The target is plastocyanin: MSSPAFAATIKLGGDNGELGFYPPSITVKAGETIEFVNNKAFPHNVVFDEDNVPAGVNVDAISHEDYLNGPGEKVTNKFDTPGTYGYYCEPHQGAGMAGKIIVQ

The starting binder is a nanobody, numbered sequentially along its chain: QVQLQESGGGLVQAGGSLRLSCAVSGITISDYFNYWYRQAPGKQRELVAIITPDGKTHYADSAKGRFTISRDNTKNTVYLQMDNLKPEDTAVYYCNAALKYYNYWGQGTQVTVSS

The two are predicted to dock like this:
Amino acid sequence: MSSPAFAATIKLGGDNGELGFYPPSITVKAGETIEFVNNKAFPHNVVFDEDNVPAGVNVDAISHEDYLNGPGEKVTNKFDTPGTYGYYCEPHQGAGMAGKIIVQ
Amino acid sequence: QVQLQESGGGLVQAGGSLRLSCAVSGITISDYFNYWYRQAPGKQRELVAIITPDGKTHYADSAKGRFTISRDNTKNTVYLQMDNLKPEDTAVYYCNAALKYYNYWGQGTQVTVSS
């Protein structure tokens, strides 16, 4: 029995230190696992906004508020409810560091 | 009519100190995350320090142990105390107040550190 692979990997910070999620938008199927990997320009985190997730989703349960401070540090998410999930980097929200996951 | 106005920049010798101020009107600073960013010529804007609504502070590695972010809620002002300044700290420093969809920037103040 093989373990499921990650459906997608999202980099926190671009390879040249850009303040963004790479890719900034992805589409996955419900039940697939997404990996967020700390890359450059840390600290970063991944916070979901209750105004930008499907109804009934607990943003506290899916957010990763602790800061990622080193390269290669990672967190994962699995989304069971279809819809669009908006998220942002709290340390860099003023710089517009935000992303979107579309779950089908 | 939200305004963030930085002051306290200038020319300073290496090893010296400066205190930057960010006077804020139109919002209450303790309702927001307050940040200092800096940008040197030809480089990307980088985070320096954060103070959260509940008063917790965080610093970039380049600032730890030398810089201190603080605020005075009665004056609605955010501060950055910069000690032991180095030439690599030369940049325009910006204050920023942000929470979710609300995002406000100052115009910046120049800090120049000579060797």
């Amino acid at each position: 029995m093989s373990s499921p692979a990650f459906a997608a990997t999202i980099k926190l910070g671009g390879d040249n230190g850009e303040l963004g999620f790479y890719p900034p938008s992805i589409t996955v199927k419900a039940g697939e696992t997404i990996e967020f990997v700390n890359n450059k320009a840390f600290p970063h985190n991944v916070v979901f906004d209750e105004d930008n997730v499907p109804a009934g989703v607990n943003v506290d349960a899916i957010s990763h508020e602790d800061y990622l401070n080193g390269p290669g540090e990672k967190v994962t998410n699995k989304f069971d409810t279809p819809g669009t999930y908006g998220y942002y980097c709290e340390p860099h929200q003023g710089a517009g560091m935000a992303g979107k996951i579309i779950v089908q | 009519q939200v305004q963030l106005q930085e002051s306290g920049g200038g020319l300073v010798q290496a090893g010296g100190s400066l205190r930057l101020s960010c006077a804020v009107s139109g919002i209450t600073i303790s309702d927001y995350f307050n940040y200092w960013y800096r940008q040197a010529p030809g480089k990307q804007r980088e985070l320096v320090a954060i103070i959260t609504p509940d008063g917790k502070t965080h610093y970039a590695d380049s600032a730890k142990g030398r810089f201190t972010i603080s605020r005075d809620n009665t004056k609605n002002t955010v501060y950055l105390q910069m000690d032991n300044l180095k030439p690599e700290d030369t940049a325009v420093y910006y204050c920023n107040a942000a929470l979710k969809y609300y995002n406000y920037w100052g115009q910046g103040t120049q800090v120049t550190v000579s060797s």

All structures and binding outcomes here are computational predictions, and none has been measured.

Is predicted binding tighter or looser after H58S? Looser. In the starting design, H58 of the binder's CDR2 rests against the target's Y67, whereas the serine variant has no reliable modelled pose. Serine is probably too short to cover that aromatic ring, and the starting design remains the incumbent.

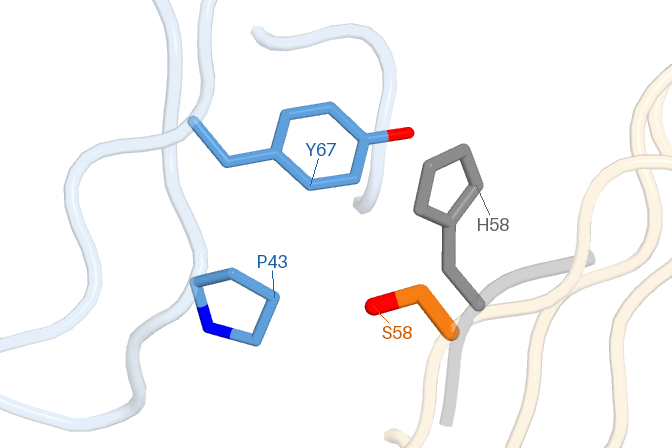
H58S near the target's P43 and Y67, with the old side chain in gray, the new one in orange and target residues in blue. These views use one predicted model apiece and draw its polar contacts as dashes; some don't hold up in repeat predictions, and the text doesn't count them.

Is binding to the target expected to be preserved in the N96S variant? No, it is predicted to fall, and the substitution is dropped. N96, in the binder's CDR3, only grazes the target's G94, yet with serine the complex cannot be modelled with confidence. So faint a contact does not explain the loss.

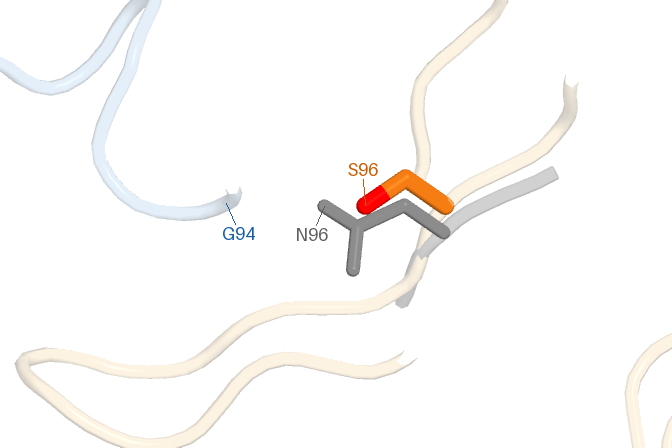
N96S beside the target's G94.

What does A98P/Y101D do to the computed strength of the complex? It weakens it greatly, and neither substitution is kept. In the incumbent's CDR3, A98 lies against the target's Q93, while Y101 hydrogen-bonds to the target's D49 and N52 and leans on D51. The variant has no dependable pose. Proline could distort the loop, and aspartate could be repelled by the acidic patch, but this step cannot separate the two.

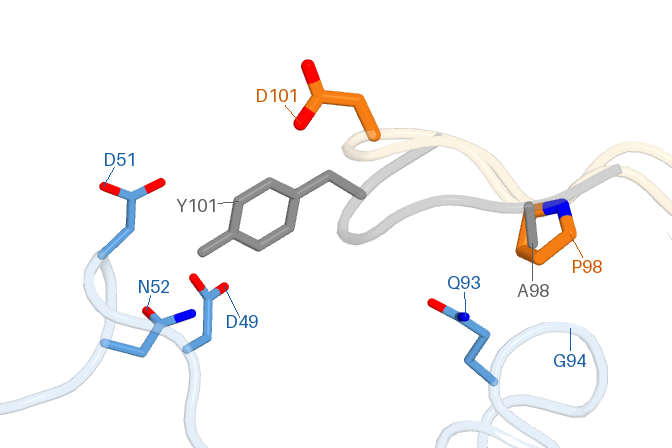
A98P/Y101D laid onto the earlier design's pose, with the target's D49, D51, N52, Q93 and G94.

What does I50F/P53I, in CDR2, do to the modelled interaction with the target? It tightens it, and this variant becomes the incumbent. F50 meets the same target residues as I50 did, Y67 and P91, and a flat aromatic face may fit those two rings better. Binder position 53 makes no lasting contact as either proline or isoleucine. It could still affect the loop's shape, so the credit belongs to the pair.

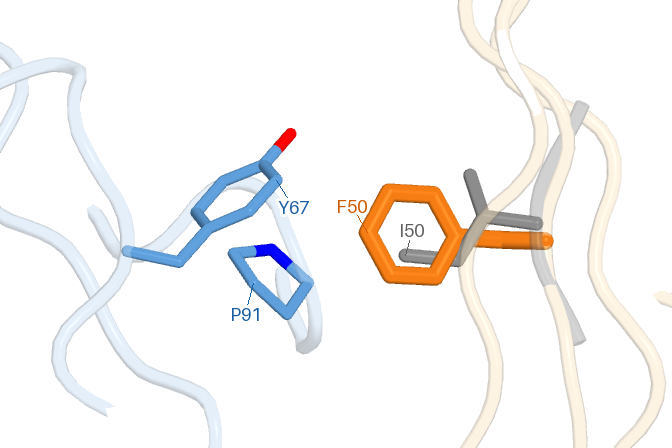
I50F with the target's Y67 and P91.

Tighter or looser predicted binding after H58Y? Neither, really. Tyrosine sits against the target's Y67 just as histidine does. Trading one polar ring for another apparently adds little here, and the incumbent keeps H58.

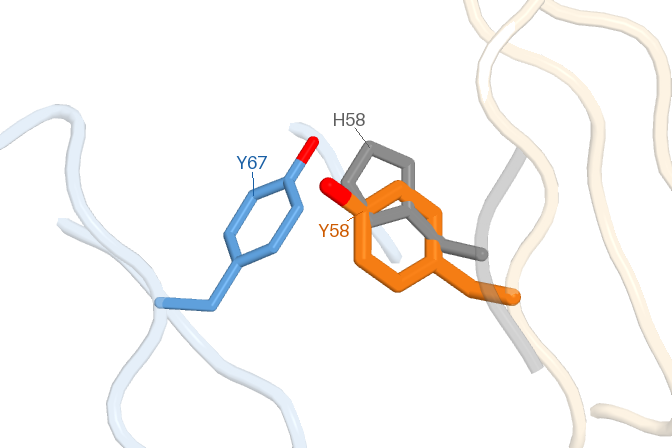
H58Y next to the target's Y67.

Does predicted binding hold up in the Y101K variant? It holds and improves greatly, making this the new incumbent. By this step the binder's Y101 only brushes the target's D49 and N52, and K101 has no consistent contact at all, so direct contacts do not account for the gain. One plausible reason is charge: a lysine near the target's D49 and D51 can be attracted from a distance. That would also fit the poor showing of the pair containing Y101D.

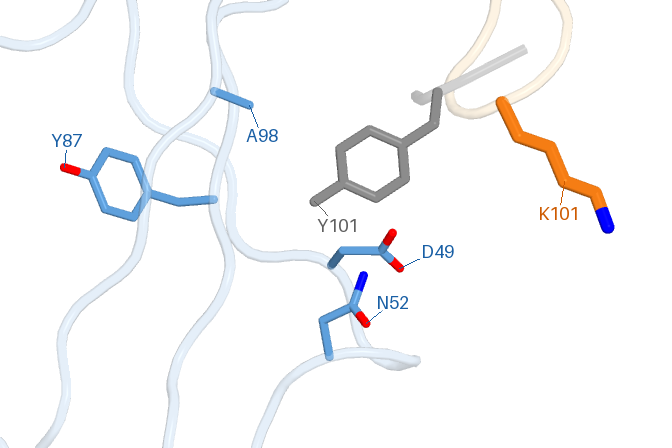
Y101K with the target's D49, N52, Y87 and A98.

How does H58I change the predicted strength of the complex? It strengthens it, and I58 joins the incumbent. Like histidine, isoleucine lies against the target's Y67, and elsewhere the binder's framework residue Q44 picks up a contact with the target's E18. A branched, nonpolar side chain may cover Y67 more snugly than a polar ring, while offering the bulk that serine lacks.

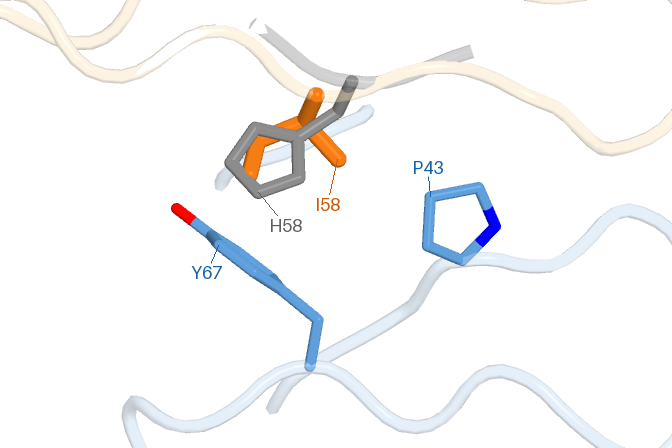
H58I with the target's P43 and Y67.

What is K100R, in CDR3, expected to do to the interaction? Nothing notable; the interaction holds. The binder's K100 rests on the target's D49, forms a salt bridge with it and hydrogen-bonds through its backbone to the target's Q93. Arginine keeps both bonds and adds a salt bridge to D51. The extra bridge brings no clear benefit, perhaps because exposed charges are already well served by water, and the lysine stays.

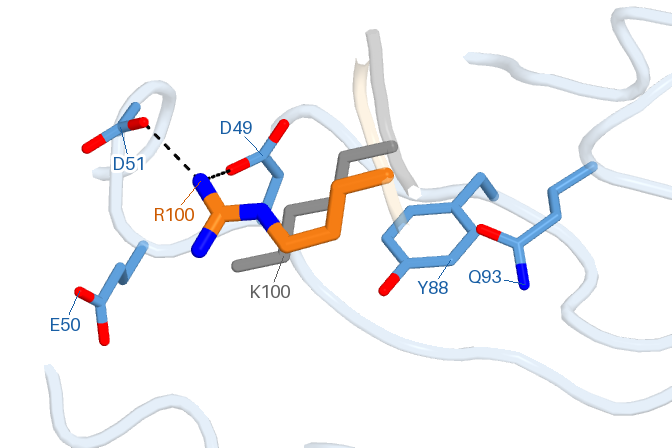
K100R among the target's D49, E50, D51, Y88 and Q93.

Is the modelled binding tighter or looser after F33Y/I58P? Looser, so the incumbent stands. In CDR1, Y33 keeps the phenylalanine's contact with the target's E90 and adds a hydrogen bond to it, while P58 still touches the target's Y67. These contacts do not explain the decline. Proline may strain the binder's backbone, or the new hydroxyl may cost more to pull from water than its bond repays, but neither substitution is tested alone.

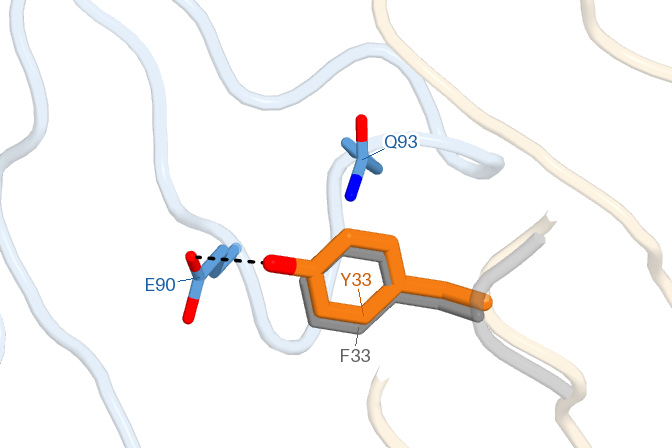
F33Y with the target's E90 and Q93.

Is computed binding preserved in the I58F variant? No, it is reduced, and isoleucine is retained. Phenylalanine still lies on the target's Y67, so the partner is unchanged. Taken with the histidine and tyrosine results, this suggests that the site prefers isoleucine's branched shape to a flat ring, and that being nonpolar is not enough.

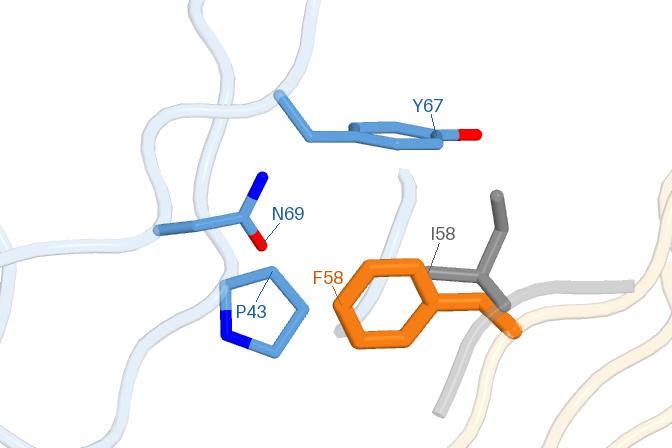
I58F near the target's P43, Y67 and N69.

What does Y35H/T52Y do to the predicted strength of the complex? It weakens it sharply, and the pair is discarded. Y35, in the binder's CDR1, hydrogen-bonds to the target's E90 backbone and to Q93 while resting on P91. The binder's T52, in CDR2, hardly reaches the target's Y67. No trustworthy pose emerges for the variant. Histidine may be too short to make the tyrosine's bonds, though crowding by the bulky Y52 could also be responsible.

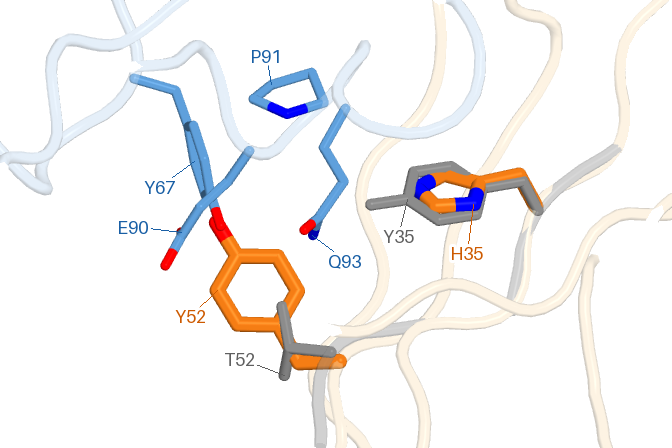
Y35H/T52Y superimposed on the earlier design's pose, with the target's Y67, E90, P91 and Q93.

How does K100W/N103K, both in CDR3, affect the modelled interaction? It loosens it greatly, and the incumbent is unchanged. W100 spreads over the target's D49, N52 and Y88 and keeps the backbone bond to Q93, but a hydrogen bond replaces the salt bridge to D49. K103 still touches the target's G94 but lacks the asparagine's hydrogen bond to its backbone. Either loss could matter, and the tryptophan's broader contact does not rescue the pair.

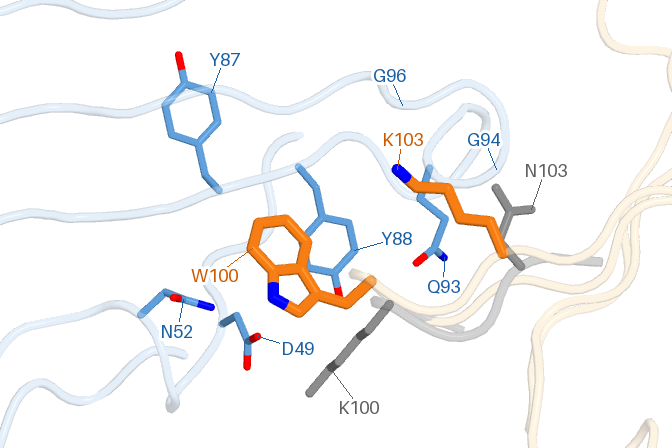
K100W/N103K with the target's D49, N52, Y87, Y88, Q93, G94 and G96.

Tighter or looser binding in the prediction for T52I? Looser, and threonine stays. Both side chains make only glancing contact with the target's Y67, so the interface offers no clear explanation. The small, polar threonine may simply suit the binder's own CDR2 loop better.

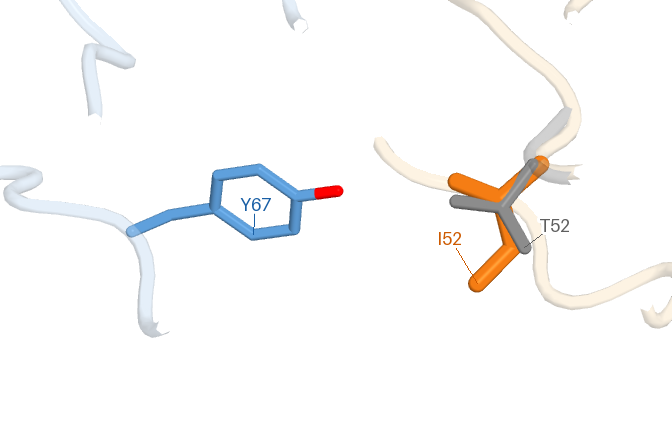
T52I beside the target's Y67.

Does the N96A/N103W variant preserve predicted binding? No, it falls steeply, and both asparagines are kept. The binder's N96 skims the target's G94, while N103 sits against that glycine and hydrogen-bonds to its backbone. With both replaced, the pose becomes uncertain. Tryptophan may be too large for so close an approach, but N96S already fared poorly alone, so the alanine is also suspect.

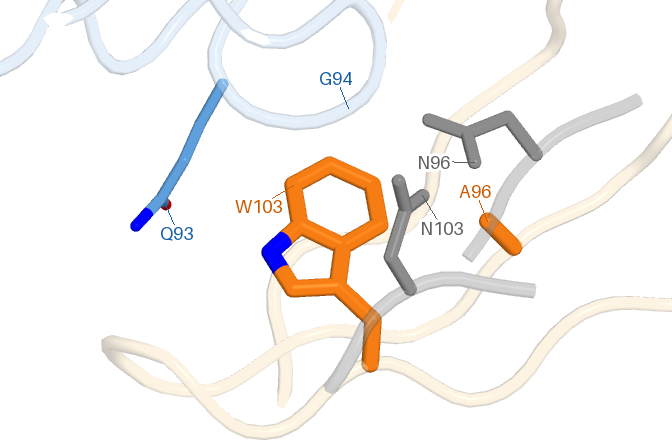
N96A/N103W with the target's Q93 and G94.

What does Y35F/L99A do to the complex's computed strength? It weakens it greatly, so neither substitution is carried forward. F35 rests on the target's P91 and Q93, but without a hydroxyl it loses the hydrogen bonds to Q93 and the E90 backbone. CDR3 position 99 scarcely meets the target's Q93 as either leucine or alanine. Elsewhere, the binder's Y37 loses contact with the target's A95, and K100 loses its backbone bond to Q93. The missing hydroxyl is a likely cause, although L99A could also unsettle the loop.

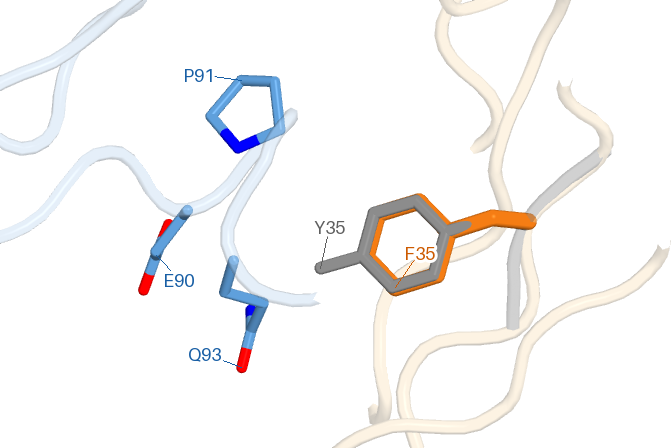
Y35F with the target's E90, P91 and Q93.

What is N96L predicted to do to the interaction? It loosens it greatly, and the substitution is set aside. Leucine presses more fully on the target's G94 than asparagine does, but three other contacts disappear: binder Y37 with target A95, binder L47 with target H92, and the bond from binder N103 to the G94 backbone. One closer contact seems to come at the expense of the surrounding fit.

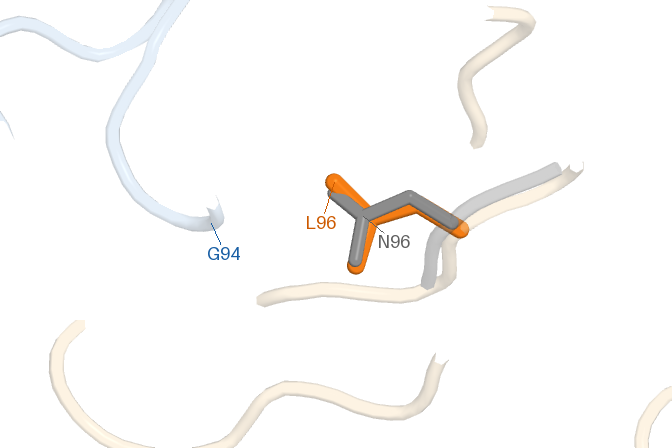
N96L beside the target's G94.

Is predicted binding tighter or looser after N96T? Much looser, and the incumbent stands. Threonine gives up even the asparagine's light touch on the target's G94, which seems too little to explain such a drop. Since serine, leucine and threonine each do worse alone, size is unlikely to be the whole story. The asparagine's amide may help hold CDR3 in the shape that meets the target.

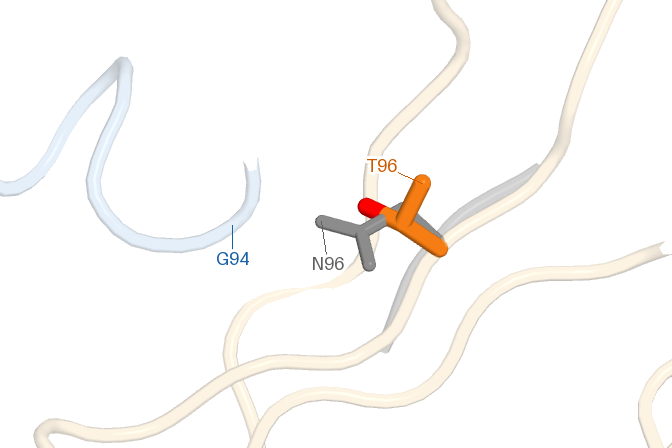
N96T near the target's G94.

The best design overall carries I50F/P53I/H58I/Y101K. It has a confidently modelled interface and is predicted to bind far better than the start.

Its sequence is: QVQLQESGGGLVQAGGSLRLSCAVSGITISDYFNYWYRQAPGKQRELVAFITIDGKTIYADSAKGRFTISRDNTKNTVYLQMDNLKPEDTAVYYCNAALKKYNYWGQGTQVTVSS

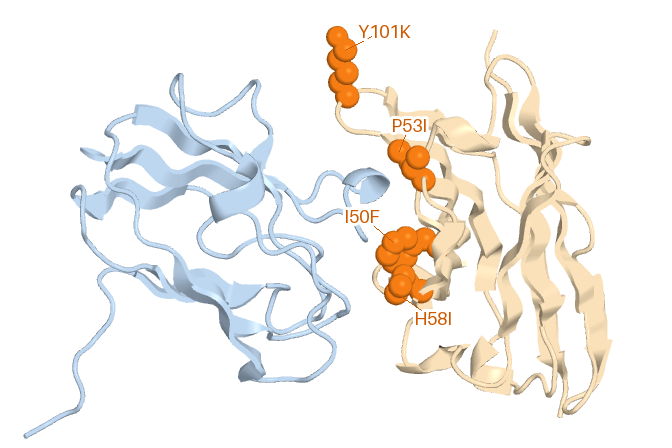
The whole final complex, with the target in pale blue, the binder in pale orange and side chains that differ from the start as orange spheres.

The predictions favor a binder that grips the target's stretch from E90 to A95 with aromatic packing and hydrogen bonds to its backbone. On the binder, Y35, Y37, N103 and W105 supply those bonds, while F33, L47 and A98 add packing. Around the target's Y67 and P91, the models prefer nonpolar cover: phenylalanine at binder position 50, tested only alongside I53, and isoleucine at 58. Toward the target's acidic D49 and D51 they favor positive charge, with lysine or arginine at binder position 100 and lysine at 101, even without a steady contact.

The same predictions argue against replacing the binder's N96 or T52, little as they touch the target, and against serine or a ring in place of I58. Variants that give up the hydroxyl of Y35, the amide of N103 or the charge of K100 also fare badly, though each carries a second substitution. An added contact is no guarantee of better predicted binding, least of all when it displaces the hydrogen bonds already there.